A tryptophan in a loop, its broad indole ring available to a partner, is the landmark of this site on a secreted protein from Streptomyces. Every structure and outcome here comes from prediction, and none has been tested experimentally.

Target: MIDGFRRVVRRLAASVTASALACGAAAVAPAASAAETAECQVRPAEQHRDWTGMDFTGDLWCELQPGFVRIQSRSTSPVVGRMLYSPSWFVCWKRGSDYLGSDVWYYTQGDQVLTRPVTKAWGYMPAVAVKAPAPEATGLAKCPWS

Starting binder, a 75-residue minibinder: MSEEERRKKGEIAFDYFAKETQKRVKEFLKKEGVSEKDANSFIKFLLSEYLDSDEVPSKEEIKEVYKKFLELKKR

Computed backbone of the complex, before any changes:
């Protein structure tokens, strides 16, 4: 049904960003503004068009763990491609299934098509594979269909 | 049937599903006067509802999902 939109996750900041992530290294460790680190940058002028013909202006350029790109934002959905190179870009984010502690998924195009070639490897990677801060802090747009 | 043949049949079935779904949605939305950009957003939304199905949604199913899409966009 439509319950997949679960607007519920918006206000769990206390559980995710608790003191566990806020190290005490005042001058060195927490200095990284996630959006401006060498590992992750918003690029507002980049243009992409996915397999359905939808245009995206802007992306998030981040280091990542190579891995699978899935057709839906769920860890059980079919794999359509493989991300081979890091860093790479992500055009939007949305909520999906929980995977290793996060329900955030990033929309992108894999480097290699594995199945369903009409998708041209466009799909989702789980947040744990993307070396980015919380998506709200990056400035990356939420996917329009979400 | 070999694994390779099964895989190719699955890819052909998904290709037909994806193309036919987009065609039906665009025809429906053209009658509704929806811009192409907004139509593509709805297509993505609809495909997320039917991605695990090999059955192309009927015109009635498309209409019903479109009403839900509009309600969600208002929020």
């Amino acid at each position: 049904m439509i319950d997949g939109f679960r607007r519920v996750v918006r206000r769990l900041a206390a559980s995710v960003t608790a003191s566990a992530l806020a190290c005490g290294a005042a001058a060195v460790a927490p200095a990284a503004s996630a959006a401006e680190t060498a590992e992750c940058q918003v690029r507002p002028a980049e243009q992409h068009r996915d397999w359905t013909g939808m245009d995206f202006t802007g992306d998030l350029w981040c280091e990542l763990q190579p891995g699978f790109v899935r057709i839906q934002s769920r860890s059980t959905s079919p794999v359509v491609g493989r991300m081979l190179y890091s860093p790479s870009w992500f055009v939007c984010w949305k909520r999906g299934s929980d995977y290793l502690g996060s329900d955030v998924w990033y929309y992108t195009q894999g480097d290699q098509v594995l199945t369903r070639p009409v998708t041209k490897a466009w799909g989702y990677m789980p947040a744990v594979a993307v070396k980015a801060p919380a998506p709200e802090a990056t400035g990356l747009a939420k996917c329009p269909w979400s | 049937m070999s694994e390779e043949e099964r895989r190719k049949k699955g890819e052909i079935a998904f290709d037909y599903f994806a193309k036919e779904t987009q065609k039906r949605v665009k025809e429906f939305l053209k009658k509704e006067g929806v811009s192409e950009k907004d139509a593509n957003s709805f297509i993505k939304f609809l495909l997320s509802e039917y991605l695990d199905s090999d059955e192309v949604p009927s015109k009635e199913e498309i209409k019903e999902v479109y009403k839900k899409f509009l309600e969600l966009k208002k929020r």

The binder's first helix lies against target Trp51 and the stretch from Arg116 to Thr119. Its second helix reaches target Asp50, Trp51, Met54, Tyr107 and Trp145, and the following loop meets Ile71, Gln72 and Arg74. Each mutant is built on the best design so far, the incumbent, and compared with it.

In terms of binding, Lys44→His presumably makes the binder superior to the starting design. On the second helix, lysine formed a salt bridge with target Asp50 and a hydrogen bond to Tyr107. Histidine hydrogen-bonds to Asp50 and Thr52 while resting against Tyr107 and Trp145. A compact polar ring seems to suit this partly polar, partly aromatic spot. His44 is kept.

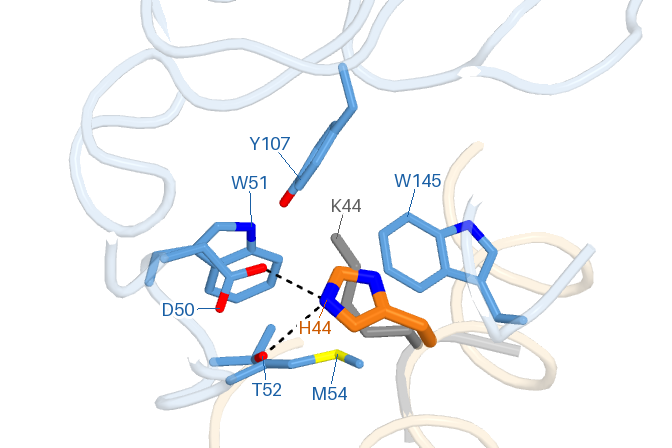
Lys44→His, old side chain gray and new orange, with target Asp50, Trp51, Thr52, Met54, Tyr107 and Trp145 in blue. In every panel, a dashed line is a polar contact in that particular model; the text counts only contacts that most of the models share.

Here His44→Phe sharply lowers predicted binding. The mutant cannot be placed reliably on the target. Phenylalanine offers a ring but no hydrogen bonds for target Asp50 and Thr52, which may be the trouble.

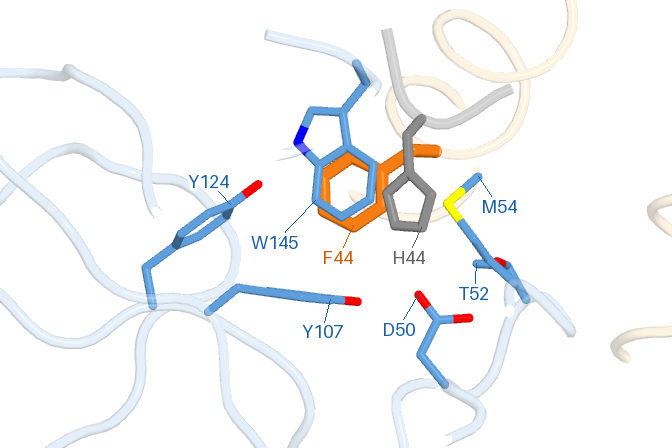
His44→Phe beside target Asp50, Thr52, Tyr107 and Trp145.

Assuming the binder acquires Glu11→Trp + Asp52→Gln, the complex is expected to be less stable. Tryptophan leans on target Thr115 and Pro117, which glutamate only grazed. In the binder's loop, the salt bridge to target Arg74 becomes a hydrogen bond, and Leu51 leaves target Ile71 and Gln72. New contacts from binder Ser48 and Glu49 apparently do not compensate, and neither mutation can be singled out.

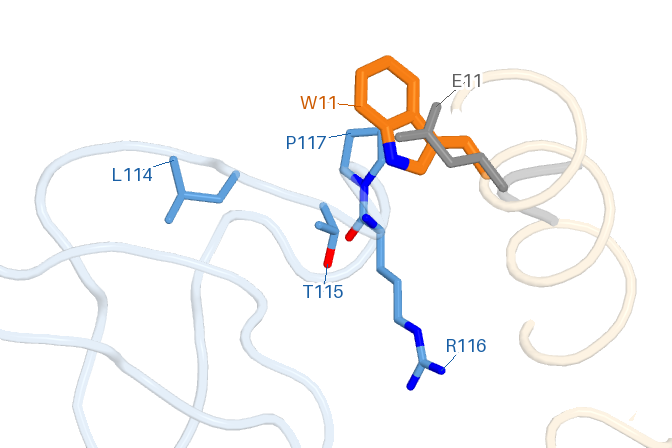
Glu11→Trp beside target Leu114, Thr115, Arg116 and Pro117.

With Asp15→Ile, the binder's predicted affinity falls steeply. No dependable complex emerges. The aspartate, on the first helix, only brushed target Val118, so the contacts do not explain the loss.

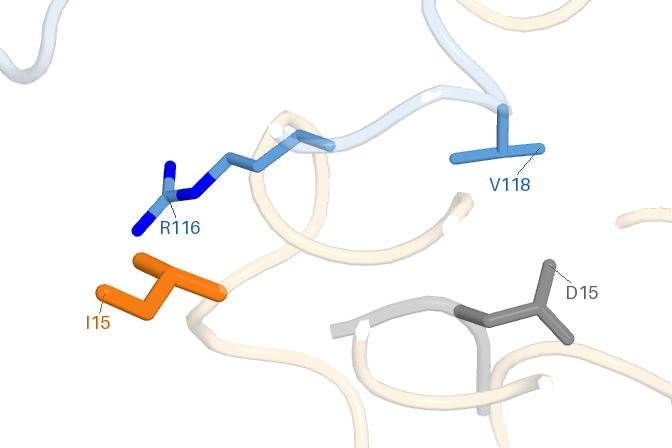
Asp15→Ile, overlaid on the earlier pose, near target Arg116 and Val118.

His44→Glu versus the incumbent: a large predicted advantage to the incumbent. The binder's placement becomes uncertain. Glutamate would bring a negative charge close to target Asp50, a partner of both lysine and histidine, so repulsion is plausible.

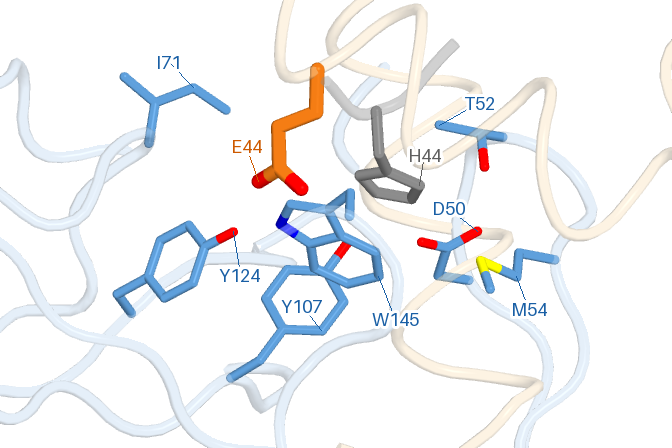
His44→Glu, overlaid on the earlier pose, near target Asp50, Thr52, Tyr107 and Trp145.

For binding, Phe14→Asp + Leu51→Gln presumably leaves the binder far inferior to the incumbent. The model finds no convincing arrangement. Phenylalanine covered target Arg116, Val118 and Thr119, and leucine touched Ile71 and Gln72. Both hydrophobic side chains turn polar at once, so their effects cannot be separated.

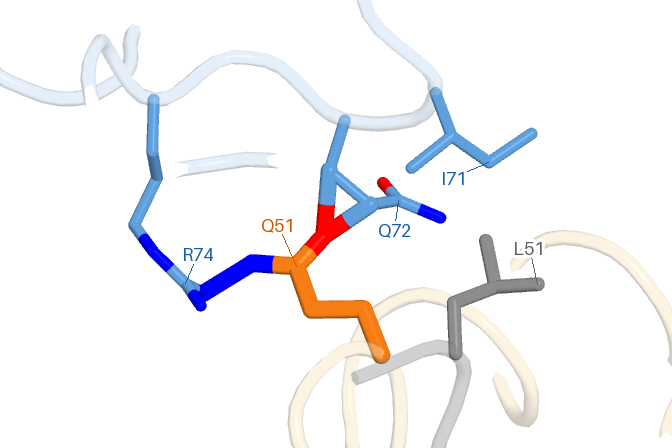
Leu51→Gln beside target Ile71, Gln72 and Arg74.

Here Glu11→Asp + Ser41→Pro greatly raises predicted binding. The shorter acid hydrogen-bonds to the backbone of target Arg116 and rests on Pro117. Proline, on the second helix, retains serine's contact with target Pro144 and adds Met54, while binder Phe14 now reaches target Trp51. Either mutation could be responsible, and both are carried forward.

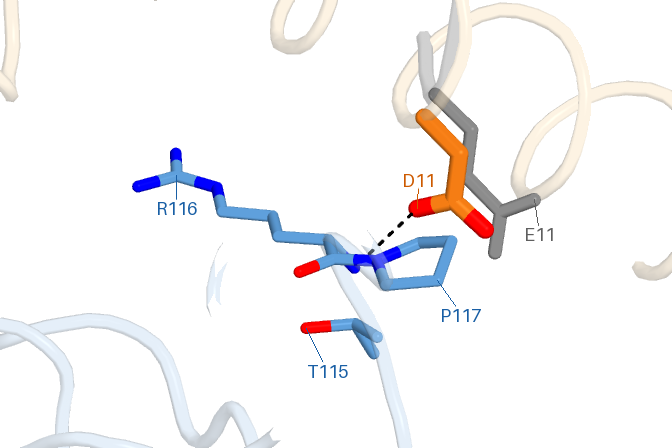
Glu11→Asp beside target Thr115, Arg116 and Pro117.

Should the binder acquire Phe14→Leu + Asp52→Asn, the complex is expected to be much less stable. No trustworthy pose remains. Leucine may be too small to span target Trp51, Arg116, Val118 and Thr119 as the ring did, and asparagine lacks the charge that paired with Arg74. Either change could matter.

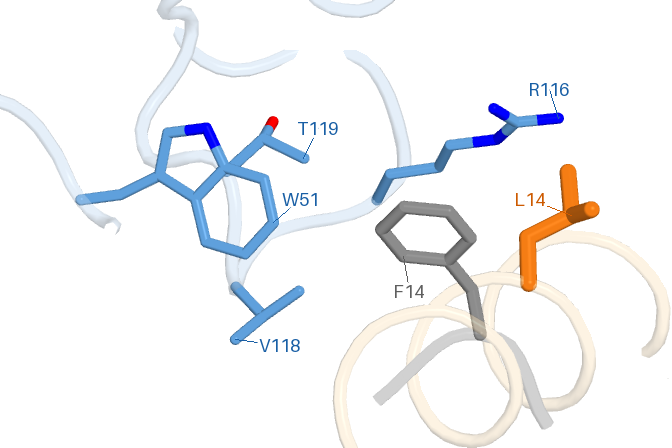
Phe14→Leu beside target Trp51, Arg116, Val118 and Thr119.

When Asp11→Ala modifies the binder, its computed affinity drops sharply. Alanine makes no lasting contact, giving up target Pro117 and the hydrogen bond to the Arg116 backbone. Binder Phe14 also loses target Trp51, which suggests that the aspartate helps seat the first helix.

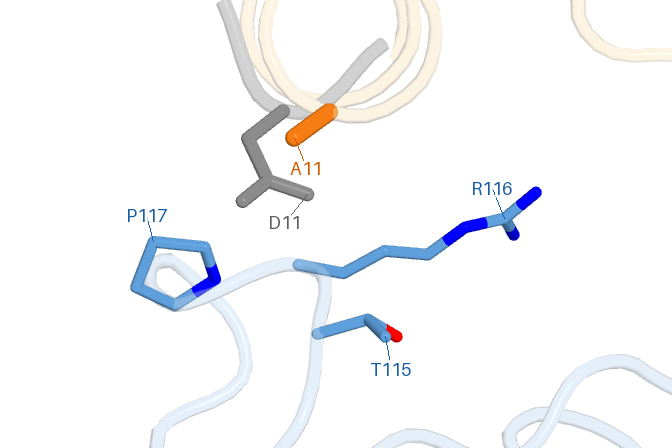
Asp11→Ala beside target Thr115, Arg116 and Pro117.

Leu47→Gln + Leu51→Arg against the incumbent: predicted binding strongly favors the incumbent. Binder Leu47, on the second helix, lay against target Trp51, and binder Leu51 against Ile71 and Gln72. Each replacement instead makes a backbone hydrogen bond with Gln72. Such bonds seem a poor exchange for hydrophobic contact, though the share of each mutation is unknown.

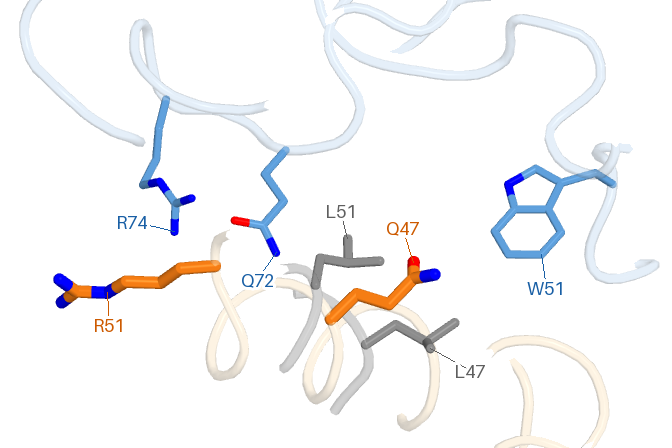
Leu47→Gln + Leu51→Arg, with the old binder overlaid on the new pose, near target Trp51, Gln72 and Arg74.

As far as binding goes, Asp15→Phe + Leu51→Phe presumably makes the binder much inferior to the incumbent. The docking becomes unreliable. Larger rings might crowd target Val118 or the Ile71 and Gln72 loop, but the earlier contacts cannot settle this.

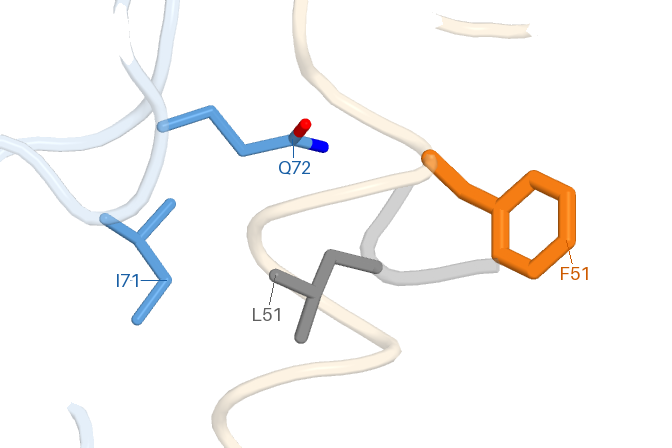
Leu51→Phe, overlaid on the earlier pose, near target Ile71 and Gln72.

Here Leu51→Gly raises predicted binding. Glycine gives up target Ile71 and only skims Gln72, but binder Asp52 gains a hydrogen bond to target Ser77, and Asp11 reaches target Thr115. Less bulk, or a freer backbone, may let the loop settle. Leucine's contacts here were apparently dispensable, and Gly51 stays.

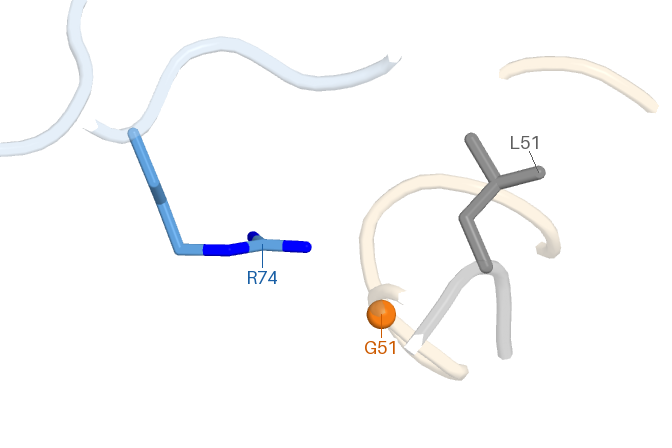
Leu51→Gly, with the old binder overlaid on the new pose, near target Arg74.

If the binder takes on Asp52→Phe, the modelled complex is less stable. Aspartate had a salt bridge with target Arg74 and a hydrogen bond to Ser77, whereas phenylalanine finds no consistent partner. This polar edge appears to offer a hydrophobic ring little.

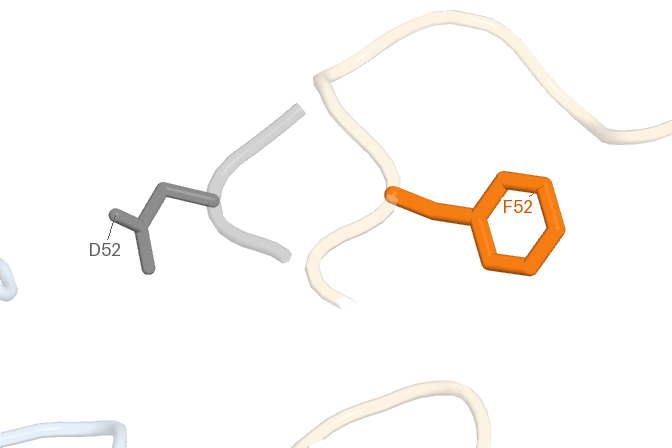
Asp52→Phe, with the old binder overlaid on the new pose and no target residue near enough to draw.

Through Asp11→Leu + His44→Leu, the binder's predicted affinity falls a long way. No credible pose is found. Leucine side chains cannot hydrogen-bond to the target's Arg116 backbone or to Asp50 and Thr52. The result fits the earlier losses at each position without isolating either.

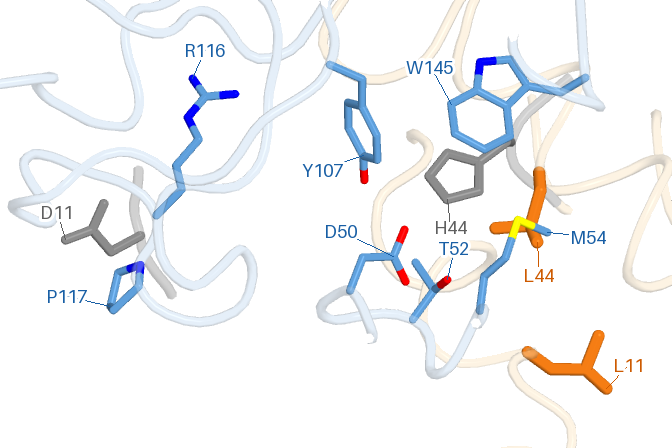
Asp11→Leu + His44→Leu near target Asp50, Thr52, Tyr107, Arg116, Pro117 and Trp145.

Ser48→Asp versus the incumbent: predicted advantage to the mutant. Serine, late in the second helix, hardly met target Gln72 and Arg74. Aspartate forms a salt bridge with target Lys94, hydrogen-bonds to the side chain and backbone of Ser73, makes backbone hydrogen bonds with Gln72 and Arg74, and sits against Tyr124. This network probably outweighs the hydrogen bonds lost at binder Asn40, Leu47 and Asp52. Asp48 is kept.

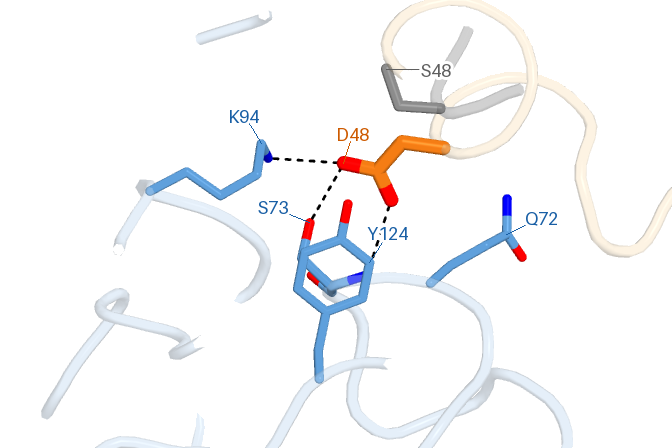
Ser48→Asp beside target Gln72, Ser73, Lys94 and Tyr124.

In binding terms, Pro41→Ser presumably leaves the binder on par with the incumbent. A hydrogen bond to the backbone of target Pro144 replaces proline's nonpolar contact with Met54 and Pro144. The tie suggests that Asp11 supplied most of the earlier joint gain, although the background has since changed. Pro41 remains.

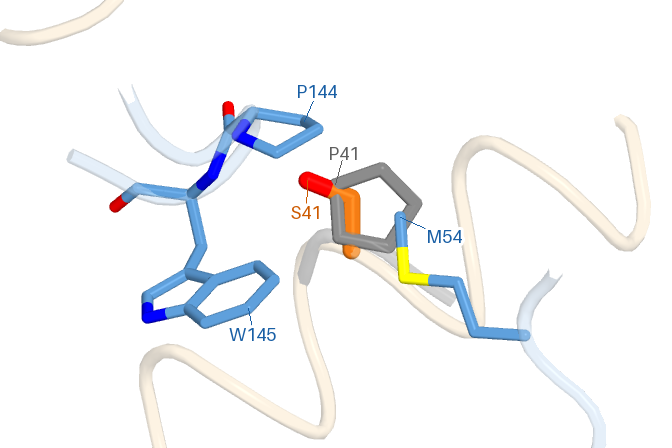
Pro41→Ser beside target Met54, Pro144 and Trp145.

Here Asn40→His lowers predicted binding. Asparagine, on the second helix, touched target Met54, while histidine also meets Gly53 and hydrogen-bonds to Thr52. However, the pose shifts: binder Asp11 loses target Thr115 and the Arg116 backbone, and binder Arg7 approaches the like-charged target Lys120. The local gain seems to come at the first helix's expense.

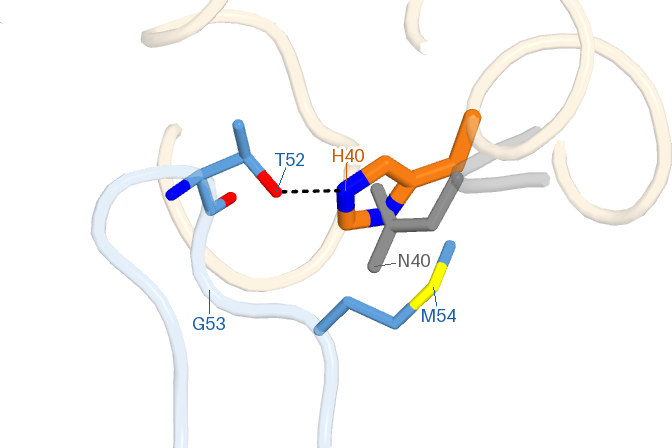
Asn40→His beside target Thr52, Gly53 and Met54.

The best design overall carries Glu11→Asp + Ser41→Pro + Lys44→His + Ser48→Asp + Leu51→Gly. It is predicted to bind far better than the start, with a confidently modelled interface.

Final binder: MSEEERRKKGDIAFDYFAKETQKRVKEFLKKEGVSEKDANPFIHFLLDEYGDSDEVPSKEEIKEVYKKFLELKKR

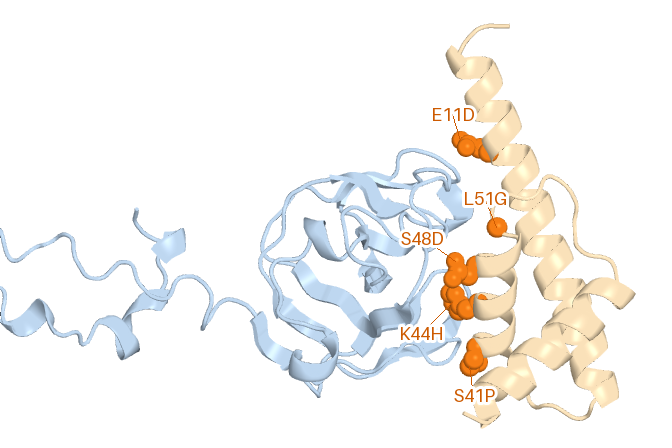
The final complex, target pale blue and binder pale orange, with side chains that differ from the start as orange spheres.

The predictions favor a binder with polar anchors at positions 11, 44 and 48. Asp11 supplies a short acid for the target's Arg116 backbone, His44 a hydrogen-bonding ring among target Asp50, Thr52, Tyr107 and Trp145, and Asp48 a negative charge for target Lys94 and Ser73. Alongside them, binder Phe14, Ala18 and Leu47 cover target Trp51, and Phe45 meets Trp145. These look worth keeping hydrophobic, though none was changed alone.

In the binder's loop, the predictions prefer glycine at 51 and aspartate at 52, even though the latter ends up against target Gln72 and Pro78 without its salt bridge. Position 41 accepts proline or serine. The models argue against hydrophobic replacements at 11, 15, 44 or 52, an acid at 44, and extra contacts at 40 that pull the first helix out of place.